# Mutating a nanobody against the phosphocarrier protein HPr

Our target was HPr from a Planctomycetota bacterium, a member of a family of small phosphocarrier proteins. The site was a largely helical face with neighbouring loops, where nonpolar side chains lay among charged ones.

Target sequence: MELRRTVHVVNEQGLHARPCHAVVAMALEYLAELSVCHGEYQVNGKSILSLMTLNAPQGTELLLVASGADAAQLLDVLEDLFRAGFAIGES

Starting nanobody: QVQLVESGGGLVQPGGSLRLSCAASGIDFSGSYPGWYRQAPGKQRELVARSLISGSTDYADSVKGRFTISRDNDKSTVYLQMNSLKPEDTAVYYCNIQKLLGGDYSVLNSWGQGTQVTVSS

This is the structural model for those sequences.
């Protein structure tokens, strides 16, 4: 079953290399397939290079599309990362 | 090393309540996604509840309204309050933490050893 979730790019610098890496690193912890769409343009959400081609600035609306046993959990954590503007805690 | 220790499981009658605790050591809870999963014999592990950094929570449909997750970042502890327990809630309950580490872009994904919850008359 394919699940969909709309997210917004809220961080000032947009979907640049650091947020793309965060998306991929987190998505790789899940079995679900992930695609990220900007309009009709769709890329593999588990590929840093593919995500960077979106070049999505602040304010961009993206559609996350996931399928697999843990797709809902993946979408929930990714939505949370986008909502937080990719602010990552330090260890 | 990161360690997760669950406590609070046990045997309870239907309709009863239990409170699970998971104390983490070796990790700061801020910016993490602590949660509870459960696994009954012969079934796959399933999400029960997960706390998000935005303040939102994920609940399995089967536990909504009955279970409440909460966290205490200062104590690096996550809790699961389980009310109105049913026999189908019988399972081993596992604490899990996911955290994206900014320094090397790795993900910490740690599990506890589990605590048994049995709901039986």
């Amino acid at each position: 079953m394919e699940l969909r979730r709309t997210v917004h790019v809220v961080n000032e610098q947009g979907l640049h290399a650091r947020p793309c890496h965060a998306v991929v690193a987190m998505a790789l912890e899940y079995l679900a397939e992930l695609s990220v769409c900007h309009g009709e343009y769709q890329v593999n959400g588990k590929s840093i290079l593919s995500l960077m081609t979106l070049n999505a600035p602040q304010g961009t609306e993206l559609l996350l599309v996931a399928s697999g046993a843990d797709a809902a959990q993946l979408l929930d954590v990714l939505e949370d990362l986008f909502r937080a503007g990719f602010a990552i805690g330090e260890s | 090393q990161v360690q997760l220790v669950e406590s609070g499981g046990g045997l309870v009658q239907p309709g009863g309540s239990l409170r699970l605790s998971c104390a983490a050591s070796g990790i700061d809870f801020s910016g993490s996604y602590p949660g509870w999963y459960r696994q009954a014999p012969g079934k796959q592990r399933e999400l029960v509840a997960r706390s998000l950094i935005s303040g939102s929570t994920d609940y399995a449909d089967s536990v909504k309204g009955r279970f409440t997750i909460s966290r205490d970042n200062d104590k690096s502890t996550v809790y699961l309050q389980m009310n109105s327990l049913k026999p189908e809630d019988t399972a081993v309950y596992y604490c899990n933490i996911q955290k994206l580490l900014g320094g090397d872009y790795s993900v910490l994904n740690s599990w506890g050893q589990g605590t048994q919850v049995t709901v039986s008359s």

Everything here was computed rather than measured: effects on binding were inferred from predicted complexes and the scoring of their interfaces. Residues are numbered sequentially along each chain, without an antibody numbering scheme.

At the start, the binder's Tyr33 in CDR1 lay against target Met26, Val77 and Asp80. CDR2 faced the target's Asp76 and Asp80, while CDR3 reached Arg18, His21, Ala22, Glu29 and Ile88. Each variant was compared with the best so far, which I'll call the working design.

## S56N, V107I and N109S

The first variant ranked worse. In CDR3, Asn109 had hydrogen-bonded to target Glu29, which the shorter serine hardly reached. Ile107 kept contact with target Ala25 but not Glu29, and Asn56 found no steady partner. Loosening around Glu29 may explain the decline.

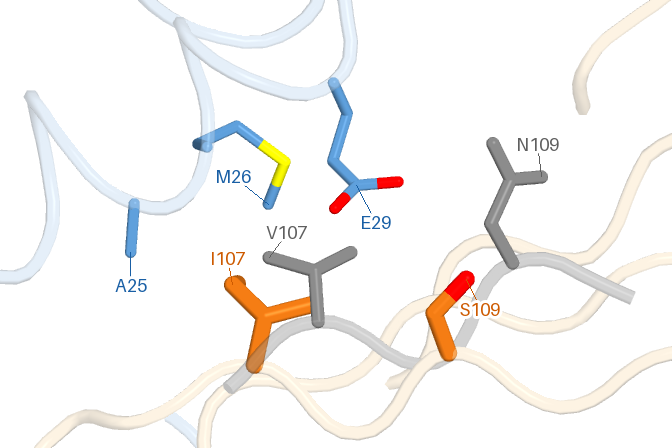
V107I and N109S near target Ala25, Met26 and Glu29, with old side chains gray, new ones orange and target residues blue. Only one of the repeated predictions is pictured each time, with dashes for its possible hydrogen bonds; the description keeps to bonds found in a majority of the models.

## Y33H, S54R and D104S

Predicted affinity decreased, and the complex could not be modelled with confidence. Tyr33 and Ser54 had both hydrogen-bonded to target Asp80, whereas Asp104 only grazed His21. Histidine offers less nonpolar surface than tyrosine, and arginine may have crowded the serine's position.

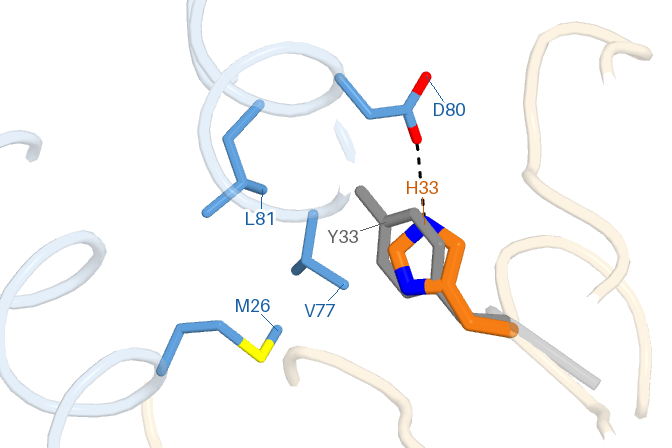
Y33H beside target Met26, Val77, Asp80 and Leu81.

## L52F, Q98L and G102E

This variant ranked better and became the working design. In CDR2, Leu52 had touched only target Asp80; phenylalanine also covered Asp76 and Val77. Leu98 traded a hydrogen bond to target Tyr30 for packing against it, and Glu102 merely brushed Ile88. Broader packing plausibly outweighed the lost hydrogen bonds, including those from binder Arg50.

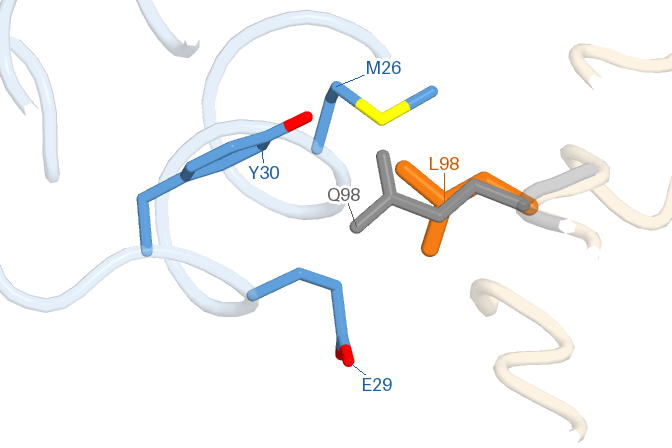
Q98L near target Met26, Glu29 and Tyr30.

## Y33K, S54K and D58S

Here predicted affinity fell sharply, with no reliable pose. Ser58 removed a negative charge near target Asp76, but the lysines replaced two hydrogen-bond partners of Asp80. Positive charge might seem suited to this acidic patch, yet Lys33 would also face nonpolar Met26 and Val77.

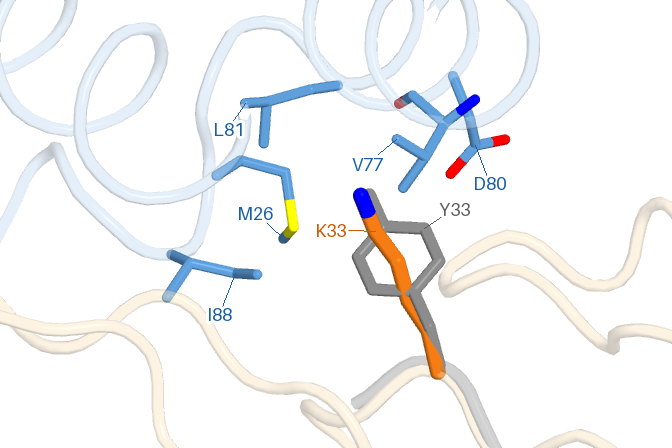
Y33K laid onto the earlier pose, near target Met26, Val77 and Asp80.

## G31P, L100I and E102M

The ranking was essentially unchanged, so the working design stayed. Ile100 met the same target residues as leucine: Ala22, Met26, Leu81 and Ile88. Pro31 packed against target Ile88, and Met102 against Arg18 and Ile88, but that extra contact brought no net gain.

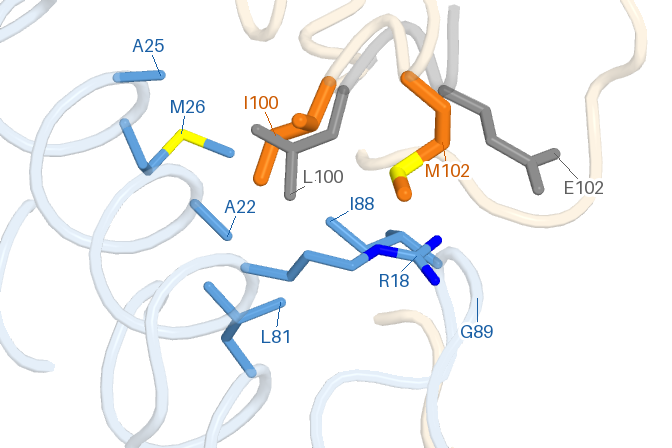
L100I and E102M among target Arg18, Ala22, Met26, Leu81 and Ile88.

## Y33R, F52W and D104A

These mutations were predicted to destabilize the complex severely, and its arrangement became uncertain. Tyr33 and Phe52 had shared target Val77 and Asp80. Putting a charge at one position and a larger ring at the other may have spoiled that fit; Asp104 had been peripheral.

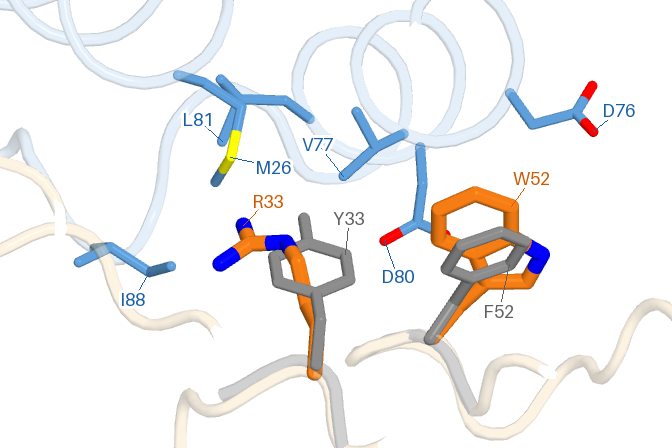
Y33R and F52W overlaid on the earlier pose, with target Met26, Asp76, Val77 and Asp80.

## G31D, L100F and S106N

This combination was inferior by the score. Phe100 kept leucine's partners, and Asp31 and Asn106 stayed marginal. In CDR2, however, Ile53 and Ser54 lost their backbone hydrogen bonds to target Asp80. Perhaps the bulkier ring shifted the binder.

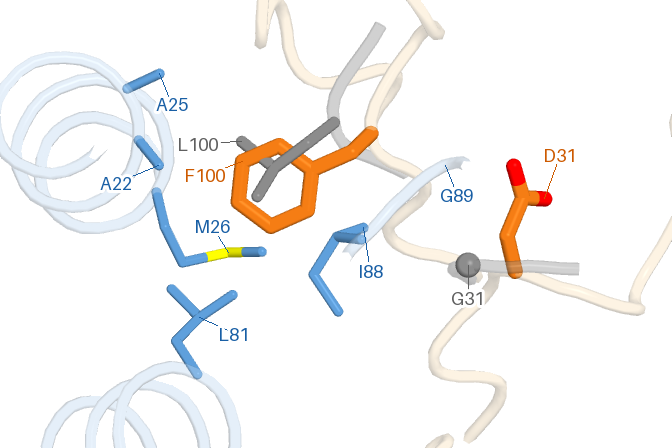
L100F and G31D near target Ala22, Met26, Leu81, Ile88 and Gly89.

## Y33D, I53V and N109T

The variant ranked far worse and gave no trustworthy pose. Aspartate replaced the tyrosine ring with a negative charge near target Asp80, a likely repulsion. Val53 shortened a side chain that had touched target Ile88, and Thr109 removed the amide that bonded to Glu29.

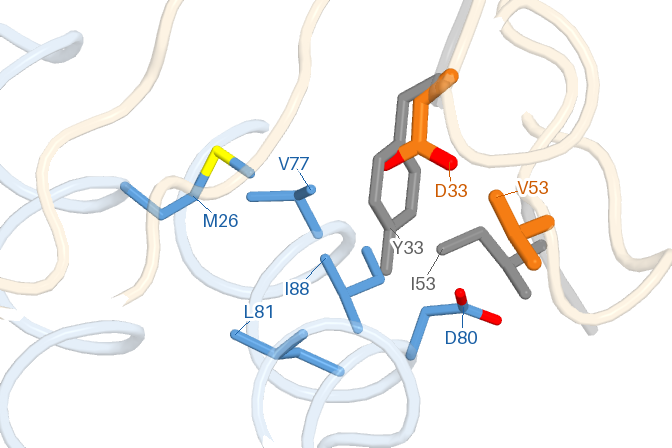
Y33D and I53V placed on the earlier pose, by target Met26, Asp80 and Ile88.

## S56R, L98P and N109I

Predicted affinity dropped steeply, again without a dependable structure. Ser56 had contributed little contact, but Leu98 had rested on target Tyr30 and Asn109 had bonded to Glu29. Proline could distort the base of CDR3, and an isoleucine side chain cannot donate a hydrogen bond.

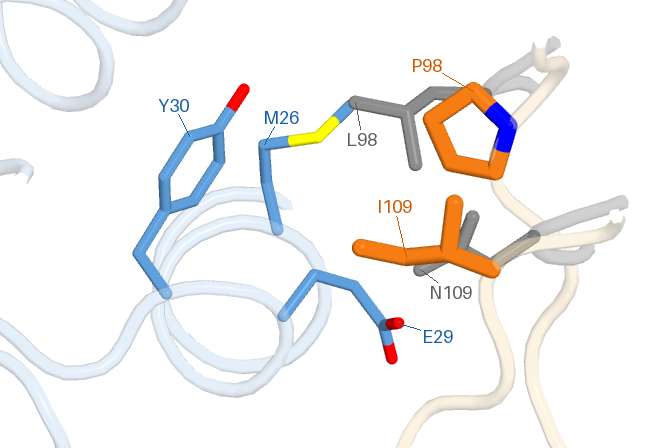
L98P and N109I superimposed on the earlier pose, near target Met26, Glu29 and Tyr30.

## Y33Q, S54G and E102L

This variant was far inferior by the score, and its placement was unresolved. Glutamine can hydrogen-bond but lacks tyrosine's broad face for target Met26 and Val77. Glycine removed the Ser54 hydroxyl that met target Asp80, while Glu102 had little contact to lose.

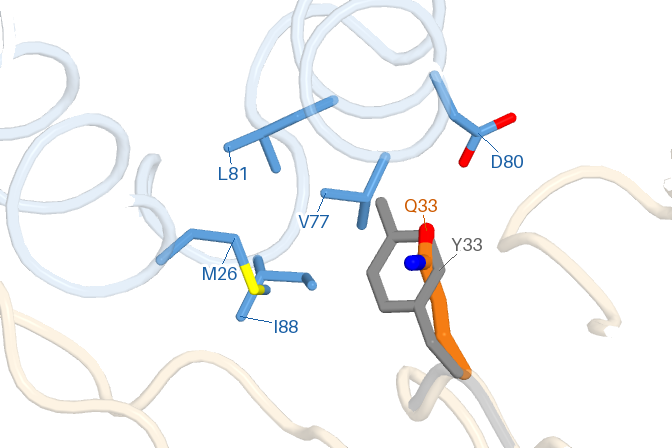
Y33Q set onto the earlier pose, beside target Met26, Val77 and Asp80.

## D58Q, L98I and Y105F

These three ranked far worse, with no convincing pose. Gln58 removed a like charge near target Asp76, and Phe105 retained the ring that had met Arg18 and His21. Isoleucine branches closer to the backbone than Leu98, which had touched target Tyr30. The old contacts don't explain so large a loss.

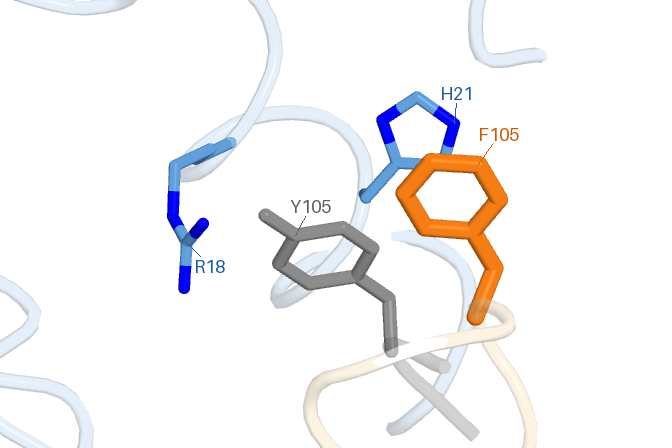
Y105F beside target Arg18 and His21.

## D58S, G103S and Y105F

Predicted affinity increased, and all three mutations were carried forward. Asp58 had placed a negative charge near target Asp76; serine hydrogen-bonded to it instead. Phe105 still packed against target Arg18 and His21, and Ser103 made no steady contact. Turning repulsion into a hydrogen bond seems the likeliest explanation.

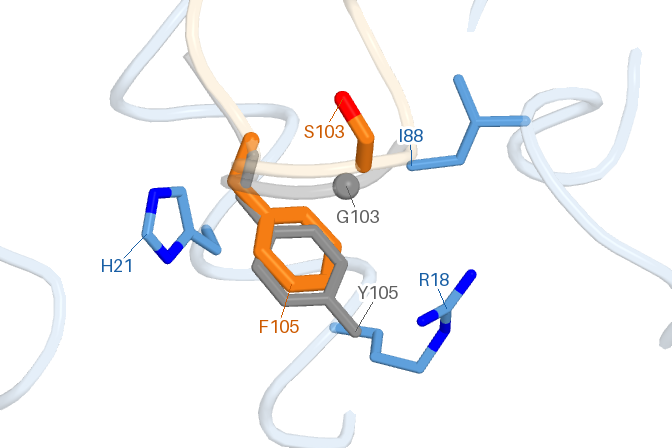
Y105F and G103S near target Arg18, His21 and Ile88.

## Y33R, I53P and N109Q

The complex was predicted to be strongly destabilized, leaving no credible pose. The Tyr33 ring was gone again. Proline lacks the backbone NH with which Ile53 could bond to target Asp80, and glutamine lengthened the side chain facing Glu29.

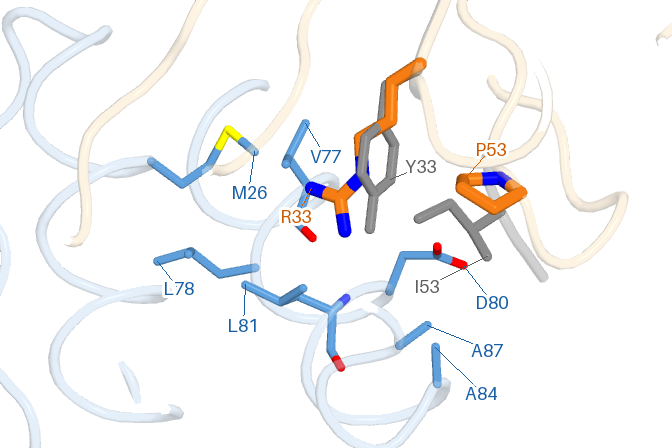
Y33R and I53P mapped onto the earlier pose, near target Met26, Val77 and Asp80.

## Y33V, S54R and E102T

This set ranked far worse and could not be confidently positioned. Valine is nonpolar but probably too short to replace Tyr33, and arginine displaced the small hydroxyl partner of target Asp80. In the working design, Glu102 now formed a salt bridge with target Arg18, which threonine could not supply.

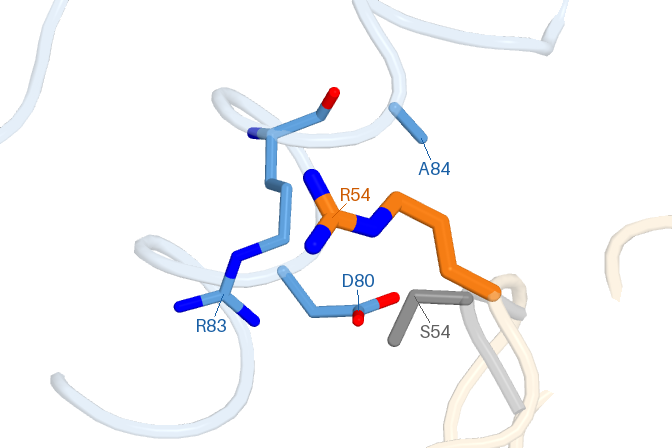
S54R laid over the earlier pose, with target Asp80, Arg83 and Ala84.

## L98I, L100Q and E102K

Predicted affinity decreased. Lys102 gave up the salt bridge to target Arg18 and lay against Gly89 and Glu90. Ile98 contacted target Met26 instead of Tyr30. Gln100 gained a hydrogen bond to the backbone of target Ala22, but brought a polar group into a greasy patch. Each change could have contributed.

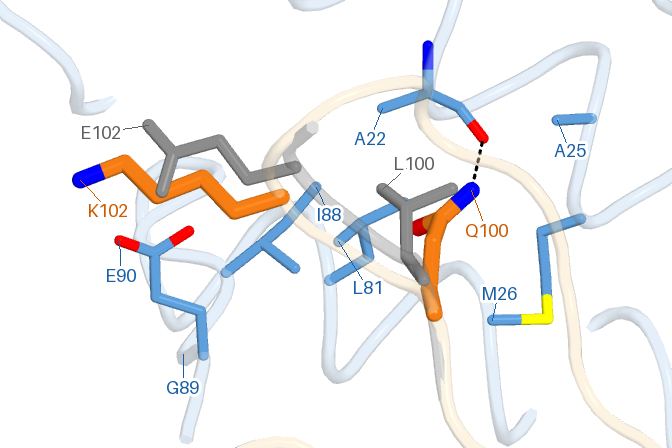
L100Q and E102K near target Ala22, Met26, Ile88, Gly89 and Glu90.

## S56N, S106G and V107I

This variant ranked far better and became the working design. Ser56 had only skimmed target Asp80 and Arg83, whereas asparagine hydrogen-bonded to Asp80. Ile107 kept valine's partners, target Ala25, Met26 and Glu29, and Gly106 just brushed Ala25.

The binder seemed to resettle. Framework Leu47 packed against target Tyr30 and made a backbone hydrogen bond to Gln73, Arg50 bonded to Tyr30, and Tyr33 and Ile53 lost their bonds to Asp80. Remember that S56N and V107I had ranked worse alongside N109S. Keeping Asn109, a more flexible Gly106 or the intervening mutations may have made the difference.

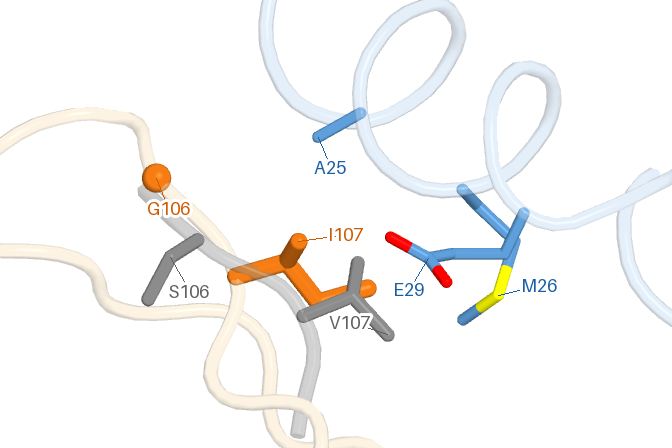
V107I and S106G beside target Ala25, Met26 and Glu29.

## F52Y, S58F and E102Y

Predicted affinity decreased greatly. Tyr52 kept phenylalanine's partners, but Phe58 lost the hydrogen bond to target Asp76, and Tyr102 exchanged the Arg18 salt bridge for packing on Ile88 and Gly89. The new contacts of binder Leu47 and Arg50 also vanished. Aromatic bulk apparently could not replace matched polar pairs.

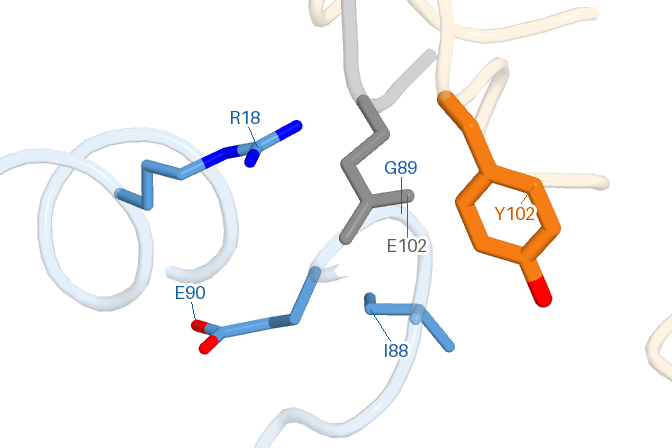
E102Y among target Arg18, Ile88, Gly89 and Glu90.

## S58D, E102G and F105Y

Restoring these starting residues was predicted to destabilize the complex markedly. Asp58 again faced the like charge of target Asp76. Gly102 reached target Arg18 only through a backbone hydrogen bond, while Tyr105 packed as before. Binder Tyr33 and Ile53 regained their bonds to Asp80, but Leu47 and Arg50 left target Tyr30. Poorer charge matching probably contributed.

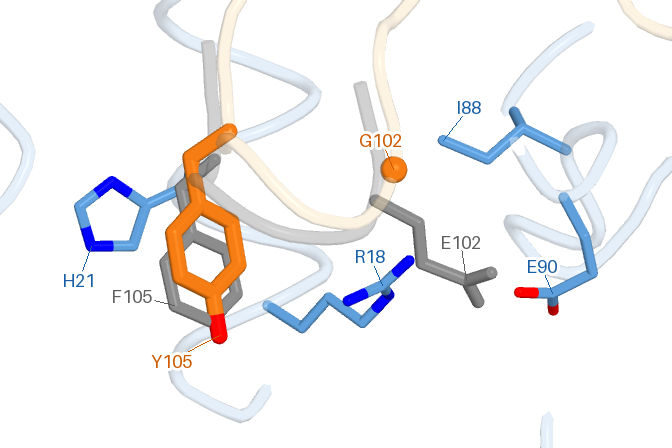
E102G and F105Y near target Arg18, His21, Ile88 and Glu90.

## What this target wants

The best design overall was the S56N, S106G and V107I variant, which also carried L52F, D58S, Q98L, G102E, G103S and Y105F. It ranked far better than the start, with a confidently predicted interface.

Final nanobody: QVQLVESGGGLVQPGGSLRLSCAASGIDFSGSYPGWYRQAPGKQRELVARSFISGNTSYADSVKGRFTISRDNDKSTVYLQMNSLKPEDTAVYYCNILKLLESDFGILNSWGQGTQVTVSS

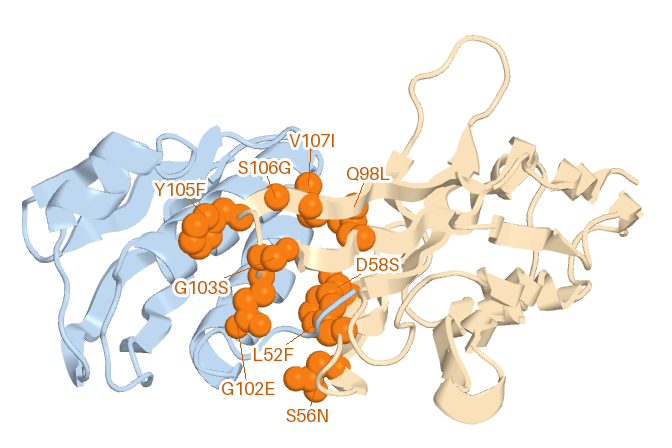
The final complex, with the target pale blue, the binder pale orange and side chains differing from the start as orange spheres.

Because mutations came in threes, individual preferences remain inferences. For packing, the predictions favored binder Tyr33 over target Met26 and Val77, Phe52 across Asp76, Val77 and Asp80, and a ring at 105 against Arg18 and His21. They favored aliphatic side chains at binder positions 98, 100 and 107, along the surface from target Ala22 to Glu29, with Leu47 and Arg50 engaging target Tyr30.

The target's acids were best met by compact, neutral hydrogen-bond donors: binder Ser54 and Asn56 for Asp80, Ser58 for Asp76, and Asn109 for Glu29. Target Arg18 suited a glutamate at binder position 102.

The predictions argued against aspartate or a bulky ring at binder position 58, long cationic side chains at 54, and proline at 53 or 98. Above all, they favored keeping Tyr33, since every variant that replaced it ranked worse and lost a reliable pose.